Nanobody side chains at the helix and loops of a thioredoxin-like protein

This site asks a binder to cover exposed hydrophobic side chains while accommodating the acidic groups on the same helix, along with the glutamines and open backbone of the neighboring loops. The target is a thioredoxin-like fold domain-containing protein from the Asgard group, and the binder is a nanobody. All structures and outcomes here are computed, and none has been checked by experiment.

Target sequence: MSPGENTRTEKILYLVTQPGCVNCPAAKAVVEEAFEDTDIPVETINLQEMDDDLEFRLLEEQVFIASTPSIIVDNGGDLKLLYSGEVPTVDGIRRELGVA

Starting nanobody: DVQLVESGGGLVQPGGSLRLSCAASGFTSSIKVAGWFRQAPGKEREFIGAIRWRTGGTYYAVSEKGRFTISRDNSKNTLYLQMNSLRPEDTAVYYCAALALLYDGSGNNYPGLYWGQGTLVTVSS

Computed backbone of the complex, before any changes:
Amino acid sequence: MSPGENTRTEKILYLVTQPGCVNCPAAKAVVEEAFEDTDIPVETINLQEMDDDLEFRLLEEQVFIASTPSIIVDNGGDLKLLYSGEVPTVDGIRRELGVA
Amino acid sequence: DVQLVESGGGLVQPGGSLRLSCAASGFTSSIKVAGWFRQAPGKEREFIGAIRWRTGGTYYAVSEKGRFTISRDNSKNTLYLQMNSLRPEDTAVYYCAALALLYDGSGNNYPGLYWGQGTLVTVSS
């Protein structure tokens, strides 16, 4: 049991997209709905223009992005891939982040 | 896909130097970042550092103290790890890894985290 699991300000959620990604608009809508009433920042990232530091962190943490949309949580510096190449349900991603 | 093969491991005395090689083949133009890890007996795999495949920019683990240098030879599609001032605690299996984005223009993606089989470095008197 972690303290404050329903109000996490140290987590950042990355939605990784790319040009021409058919399912990315749907994933963005899900993430926006799932976290609109939370303090969790959501950042949209273009896979083809990803920040150099993030790419190094992905290799360092052994996190692989094979497809888009992908959803990654950054929990205080620890990266975890939650969804790859799929659009989650609002309830599903809320449970993964502990905000349900 | 991308294949990675390490070589250059072996037995070296403390204070010595060793250069490891990682030959990449297959769709090597799709590699974004490549780097080195190691795993000592009884320990978790430890990141050493990485290099951007196209540009050569390097990134080293915070714990790295400048004894190791990562480089790439563009003409040979080969990643190197130059290890200097070696110590017994550097004994480990060393792995190269590559993060690649395989996009074929039709929206299909391929898995892009690739590992070599490892090469053993033993530092002992």

Numbering runs sequentially along each chain and follows no antibody scheme. At the start, binder V33, A50, R52 and Y59 surround target F56, while binder V33 and F37 touch target L59. Binder K32 and R52 form salt bridges to the helix, and in CDR3, L101 meets target L47 and L113 meets target Q62 and F64. Each mutant makes one replacement in the working design, meaning the best design so far.

1. N108→L in CDR3 is predicted to stabilize the complex. The asparagine has no steady partner, whereas leucine rests against target Q18 and G20, and binder L101 gains contact with target Q48. Engaging this target loop probably explains the benefit. L108 enters the working design.

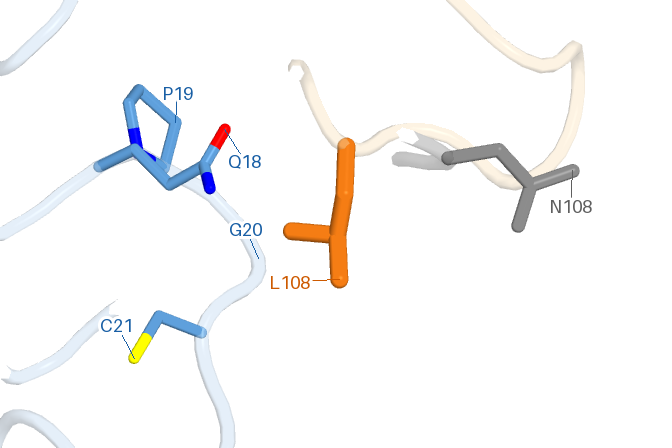
N108→L near target Q18, P19, G20 and C21, with the old binder overlaid on the new pose, the old side chain gray, the new one orange and target residues blue. Here and below, any dashes link polar atoms that lie close in one sampled model; only those that persist from model to model count as bonds in the text.

2. Y59→L in CDR2 ranks worse. Tyrosine touches target F56 and E60 and hydrogen-bonds to E60, while leucine keeps only the F56 contact. The likely cost is leaving the carboxylate without this hydrogen-bond donor, and Y59 stays.

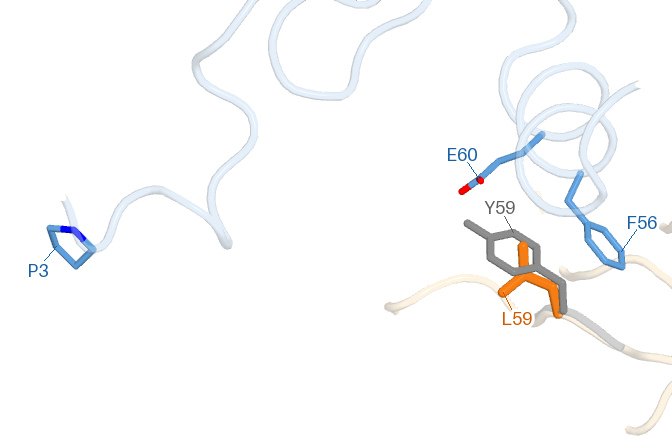
Y59→L with target P3, F56 and E60.

3. R52→K in CDR2 leaves predicted affinity about the same. Lysine preserves the salt bridges to target D52 and E55, adding a hydrogen bond to the D52 backbone and a contact with F56. These additions bring no clear advantage, so arginine remains.

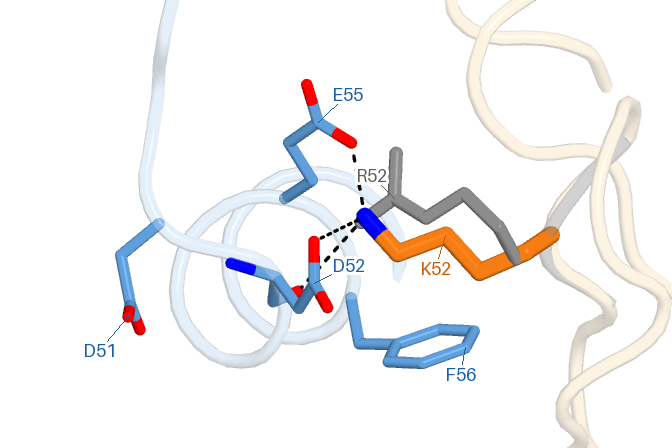
R52→K with target D51, D52, E55 and F56.

4. N109→A in CDR3 comes out far ahead in the prediction. Both residues touch target Q48 and hydrogen-bond through their backbone to target Q18, so the local contacts do not explain the gain. Elsewhere, binder R45 gains a backbone hydrogen bond with target Q62, binder F47 reaches target L59, and binder Y103 takes over from L101 against target Q48. CDR3 may settle more favorably without the asparagine. A109 is carried forward.

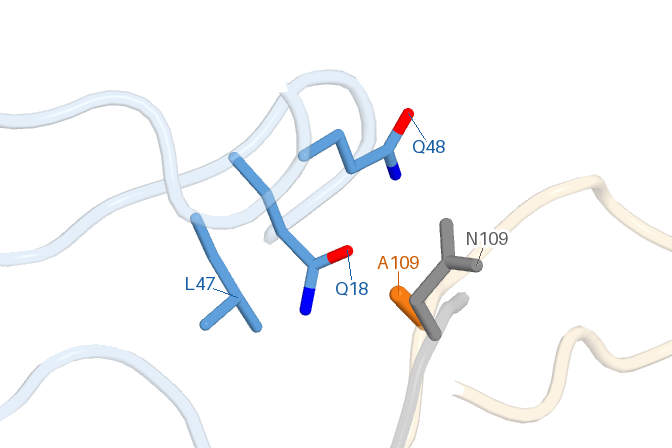
N109→A with target Q18, L47 and Q48.

5. R52→K, now in the design carrying A109, again ranks about level. Lysine keeps the salt bridges to target D52 and E55 but lacks the hydrogen bond that arginine here makes to the D52 backbone. The salt bridge from binder K32 to target E55 also disappears, as do the recent contacts of binder R45 and F47, without evident cost. R52 stays.

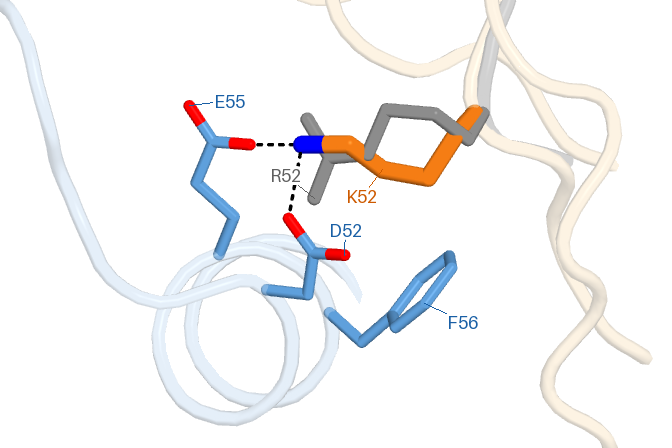
R52→K with target D52, E55 and F56.

6. Y59→H makes little difference to the prediction. Histidine lies less closely against target E60 but still hydrogen-bonds to it and touches F56. Set beside the leucine mutant, this suggests that the position needs a ring able to donate a hydrogen bond. The working design keeps tyrosine.

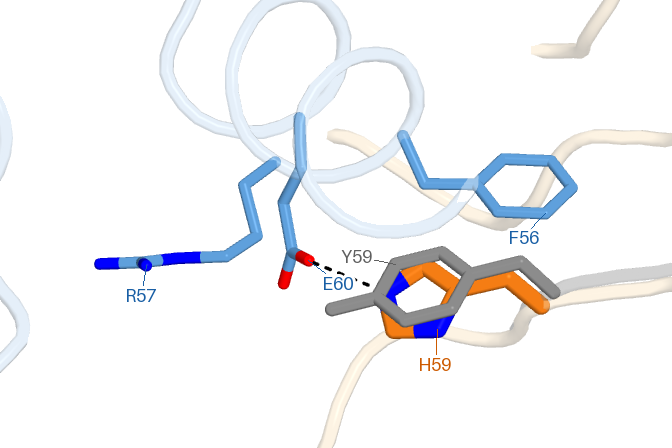
Y59→H with target F56, R57 and E60.

7. L101→S in CDR3 ranks about the same. Serine gives up the leucine's contact with target L47 and finds no steady substitute, while binder R45 gains a hydrogen bond to target Q62. That hydrophobic contact appears dispensable here, though serine is not adopted.

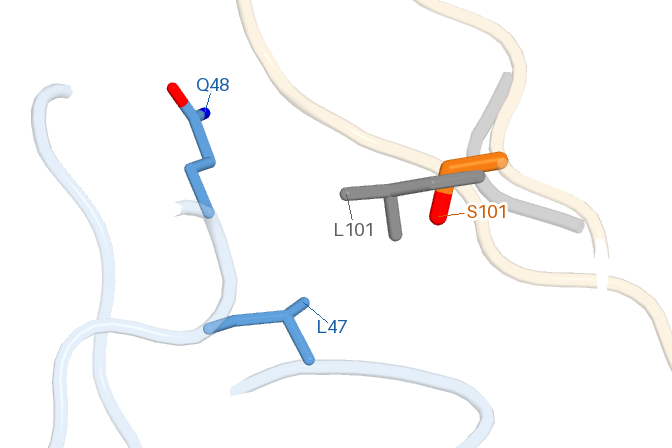
L101→S with target L47 and Q48.

8. Y103→W in CDR3 leaves the predicted stability of the complex essentially unchanged. Either ring leans on target Q48, so the larger one finds no new partner. Among other shifts, binder V33 replaces F47 against target L59, and binder A109 loses touch with target Q48. Y103 is retained.

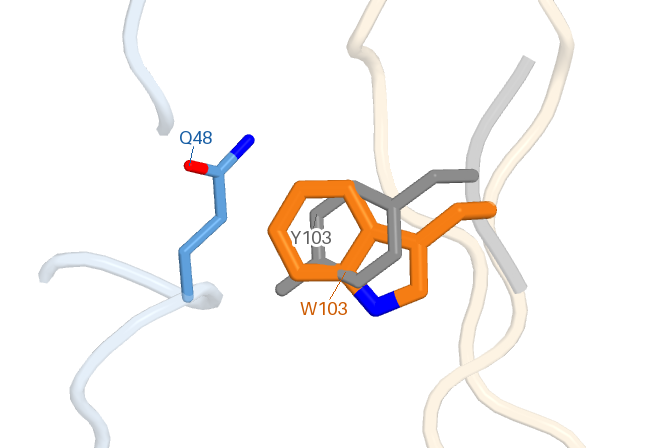
Y103→W with target Q48.

9. G57→D in CDR2 comes out even with the working design. Glycine and aspartate both only graze target F56, and the position is probably too peripheral for the added charge to matter. Glycine stays.

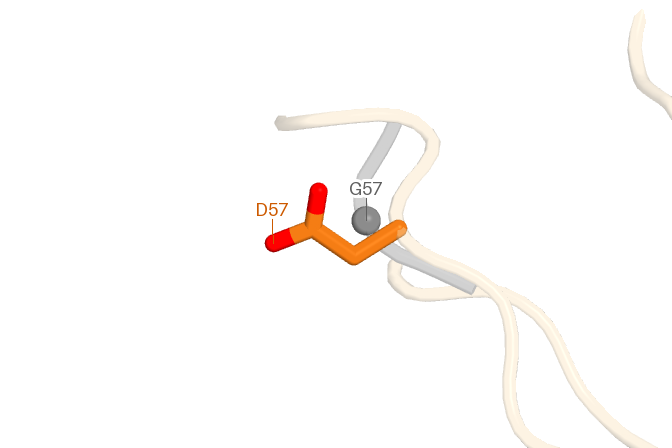
G57→D, with no target residue near enough to be drawn.

10. L108→Q gives about the same predicted affinity. Leucine here lies against target Q18, G20 and C21, whereas glutamine touches Q18 and hydrogen-bonds to the P19 backbone. Nearby, binder Y110 gains target S67 and binder P111 loses target A66. Since leucine and glutamine both engage this loop and asparagine does not, reaching it seems to matter more than hydrophobicity. L108 remains.

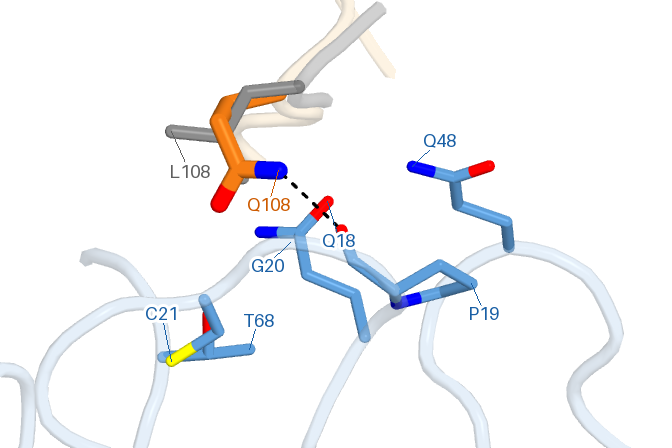
L108→Q with target Q18, P19, G20, C21, Q48 and T68.

11. P111→L in CDR3 is predicted to stabilize the complex greatly. Proline touches target L47, I65 and A66. Leucine keeps only I65 among these, but forms a backbone-to-backbone hydrogen bond with it. Proline has no amide hydrogen and restricts the chain, so replacing it plausibly allows this pairing. Binder L99 also gains target L58 and L59, and binder V33 reaches L59, which may contribute. The links from binder K32, R45 and F47 to target E55, Q62 and L59, respectively a salt bridge, a backbone hydrogen bond and a nonpolar contact, are lost. L111 joins the working design.

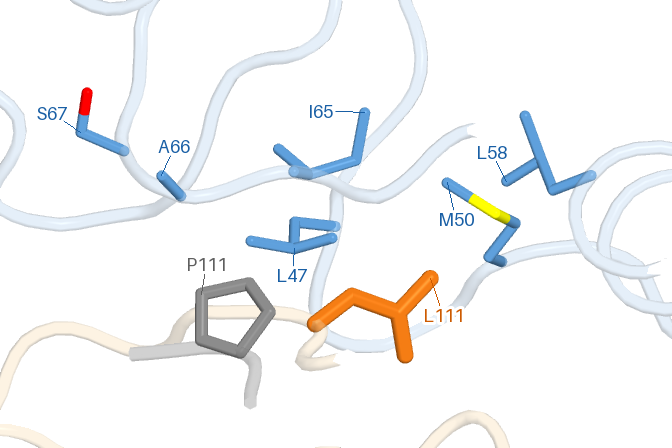
P111→L with target L47, M50, L58, I65, A66 and S67.

12. A109→Q ranks about level. The backbone hydrogen bond to target Q18 and the contact with Q48 persist, and glutamine adds a hydrogen bond to Q48. Because a larger, polar residue does as well, alanine's advantage over asparagine is unlikely to come simply from being small or nonpolar. A109 is kept.

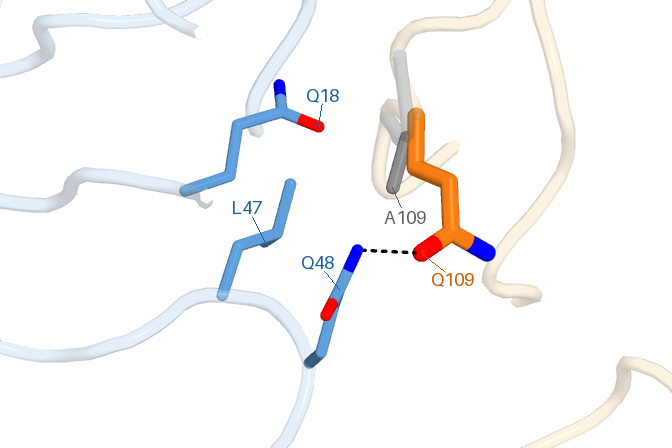
A109→Q with target Q18, L47 and Q48.

13. R52→H has no clear effect on predicted affinity. Histidine exchanges the salt bridge with target D52 for hydrogen bonds to D52 and E55, while still lying against D52 and F56. A full positive charge appears unnecessary, but R52 stays.

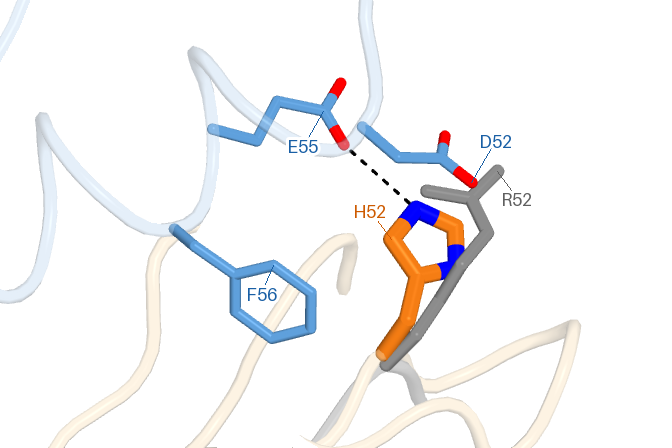
R52→H with target D52, E55 and F56.

14. L101→P comes out far behind in the prediction. The leucine's contacts with target L47 and Q48 vanish, and binder A109 also loses Q48. Serine gives up target contact harmlessly in an earlier working design, so the likelier cause is that proline distorts the CDR3 backbone. Leucine is retained.

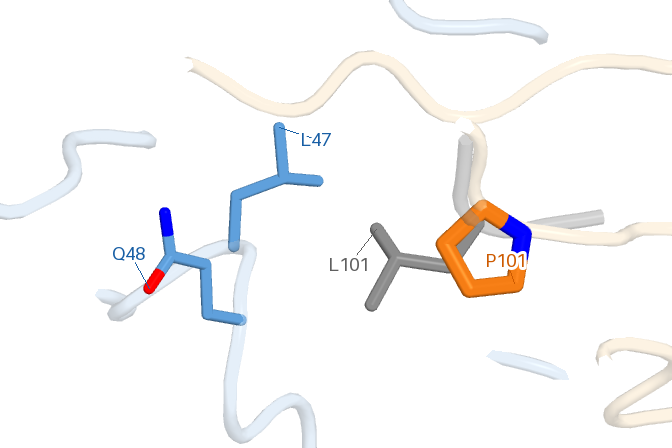
L101→P with target L47 and Q48.

15. Y103→A ranks about the same. Removing the ring ends this position's contact with target Q48. Together with the tryptophan mutant, this suggests that the contact contributes little. The working design is unchanged.

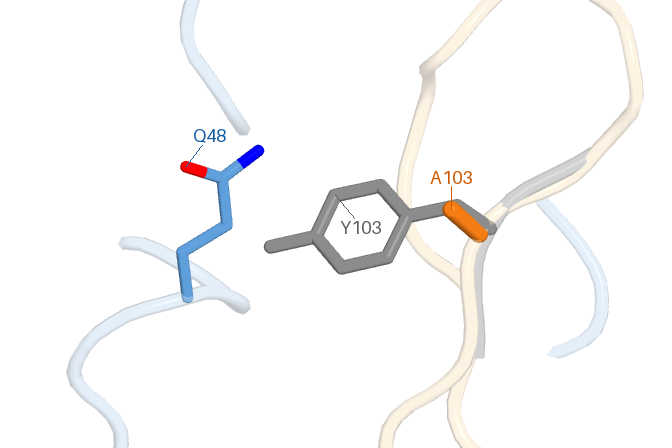
Y103→A with target Q48.

16. R52→M leaves predicted affinity roughly where it is. Methionine cannot form the salt bridge to target D52, yet still covers D52 and F56. Every replacement tried here shares that coverage, which may therefore matter more than charge. Arginine remains.

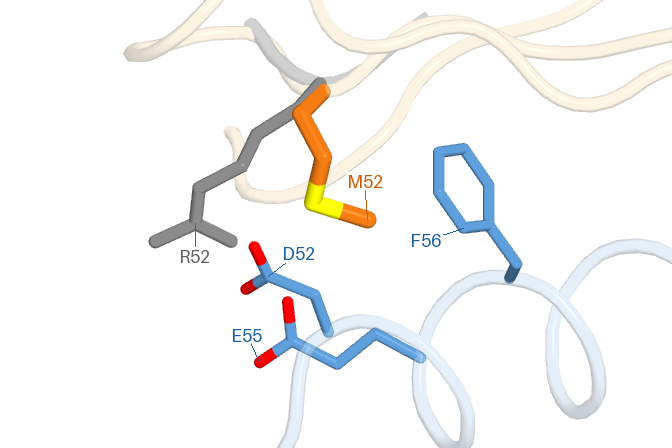
R52→M with target D52, E55 and F56.

The best design overall is mutant 11, which carries N108→L, N109→A and P111→L. It ranks far better than the start, and its interface is predicted with confidence.

Final nanobody: DVQLVESGGGLVQPGGSLRLSCAASGFTSSIKVAGWFRQAPGKEREFIGAIRWRTGGTYYAVSEKGRFTISRDNSKNTLYLQMNSLRPEDTAVYYCAALALLYDGSGLAYLGLYWGQGTLVTVSS

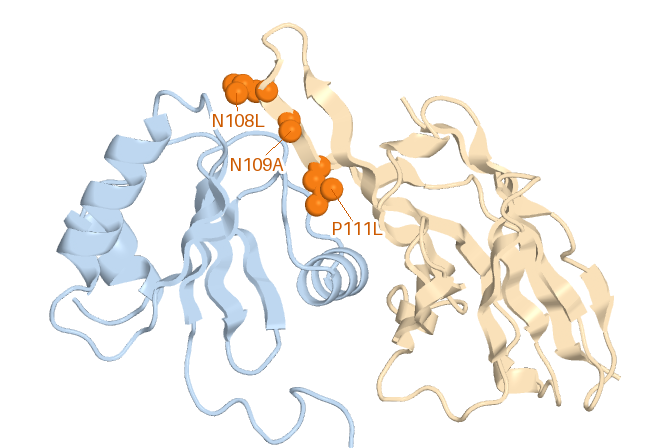
The whole final complex, with the target pale blue, the binder pale orange and the side chains that differ from the start as orange spheres.

On the target helix, the predictions favor nonpolar cover for F56, L58 and L59, supplied by binder residues including V33, F37, A50 and L99, although none of those four is varied here. Binder position 59 does best with a ring that also hydrogen-bonds to target E60, either tyrosine or histidine. Binder position 52 accepts charged or neutral side chains that span target D52 and F56.

On the target loops, the predictions favor a CDR3 that can engage through its backbone as well as its side chains. That means leucine or glutamine at binder 108 to reach the loop around target Q18, alanine or glutamine at 109, and leucine at 111 with its backbone free to pair with target I65. Binder positions 57 and 103 tolerate the replacements tried. The residues to avoid in the binder are asparagine at 108 or 109, leucine at 59, and proline at 101 or 111.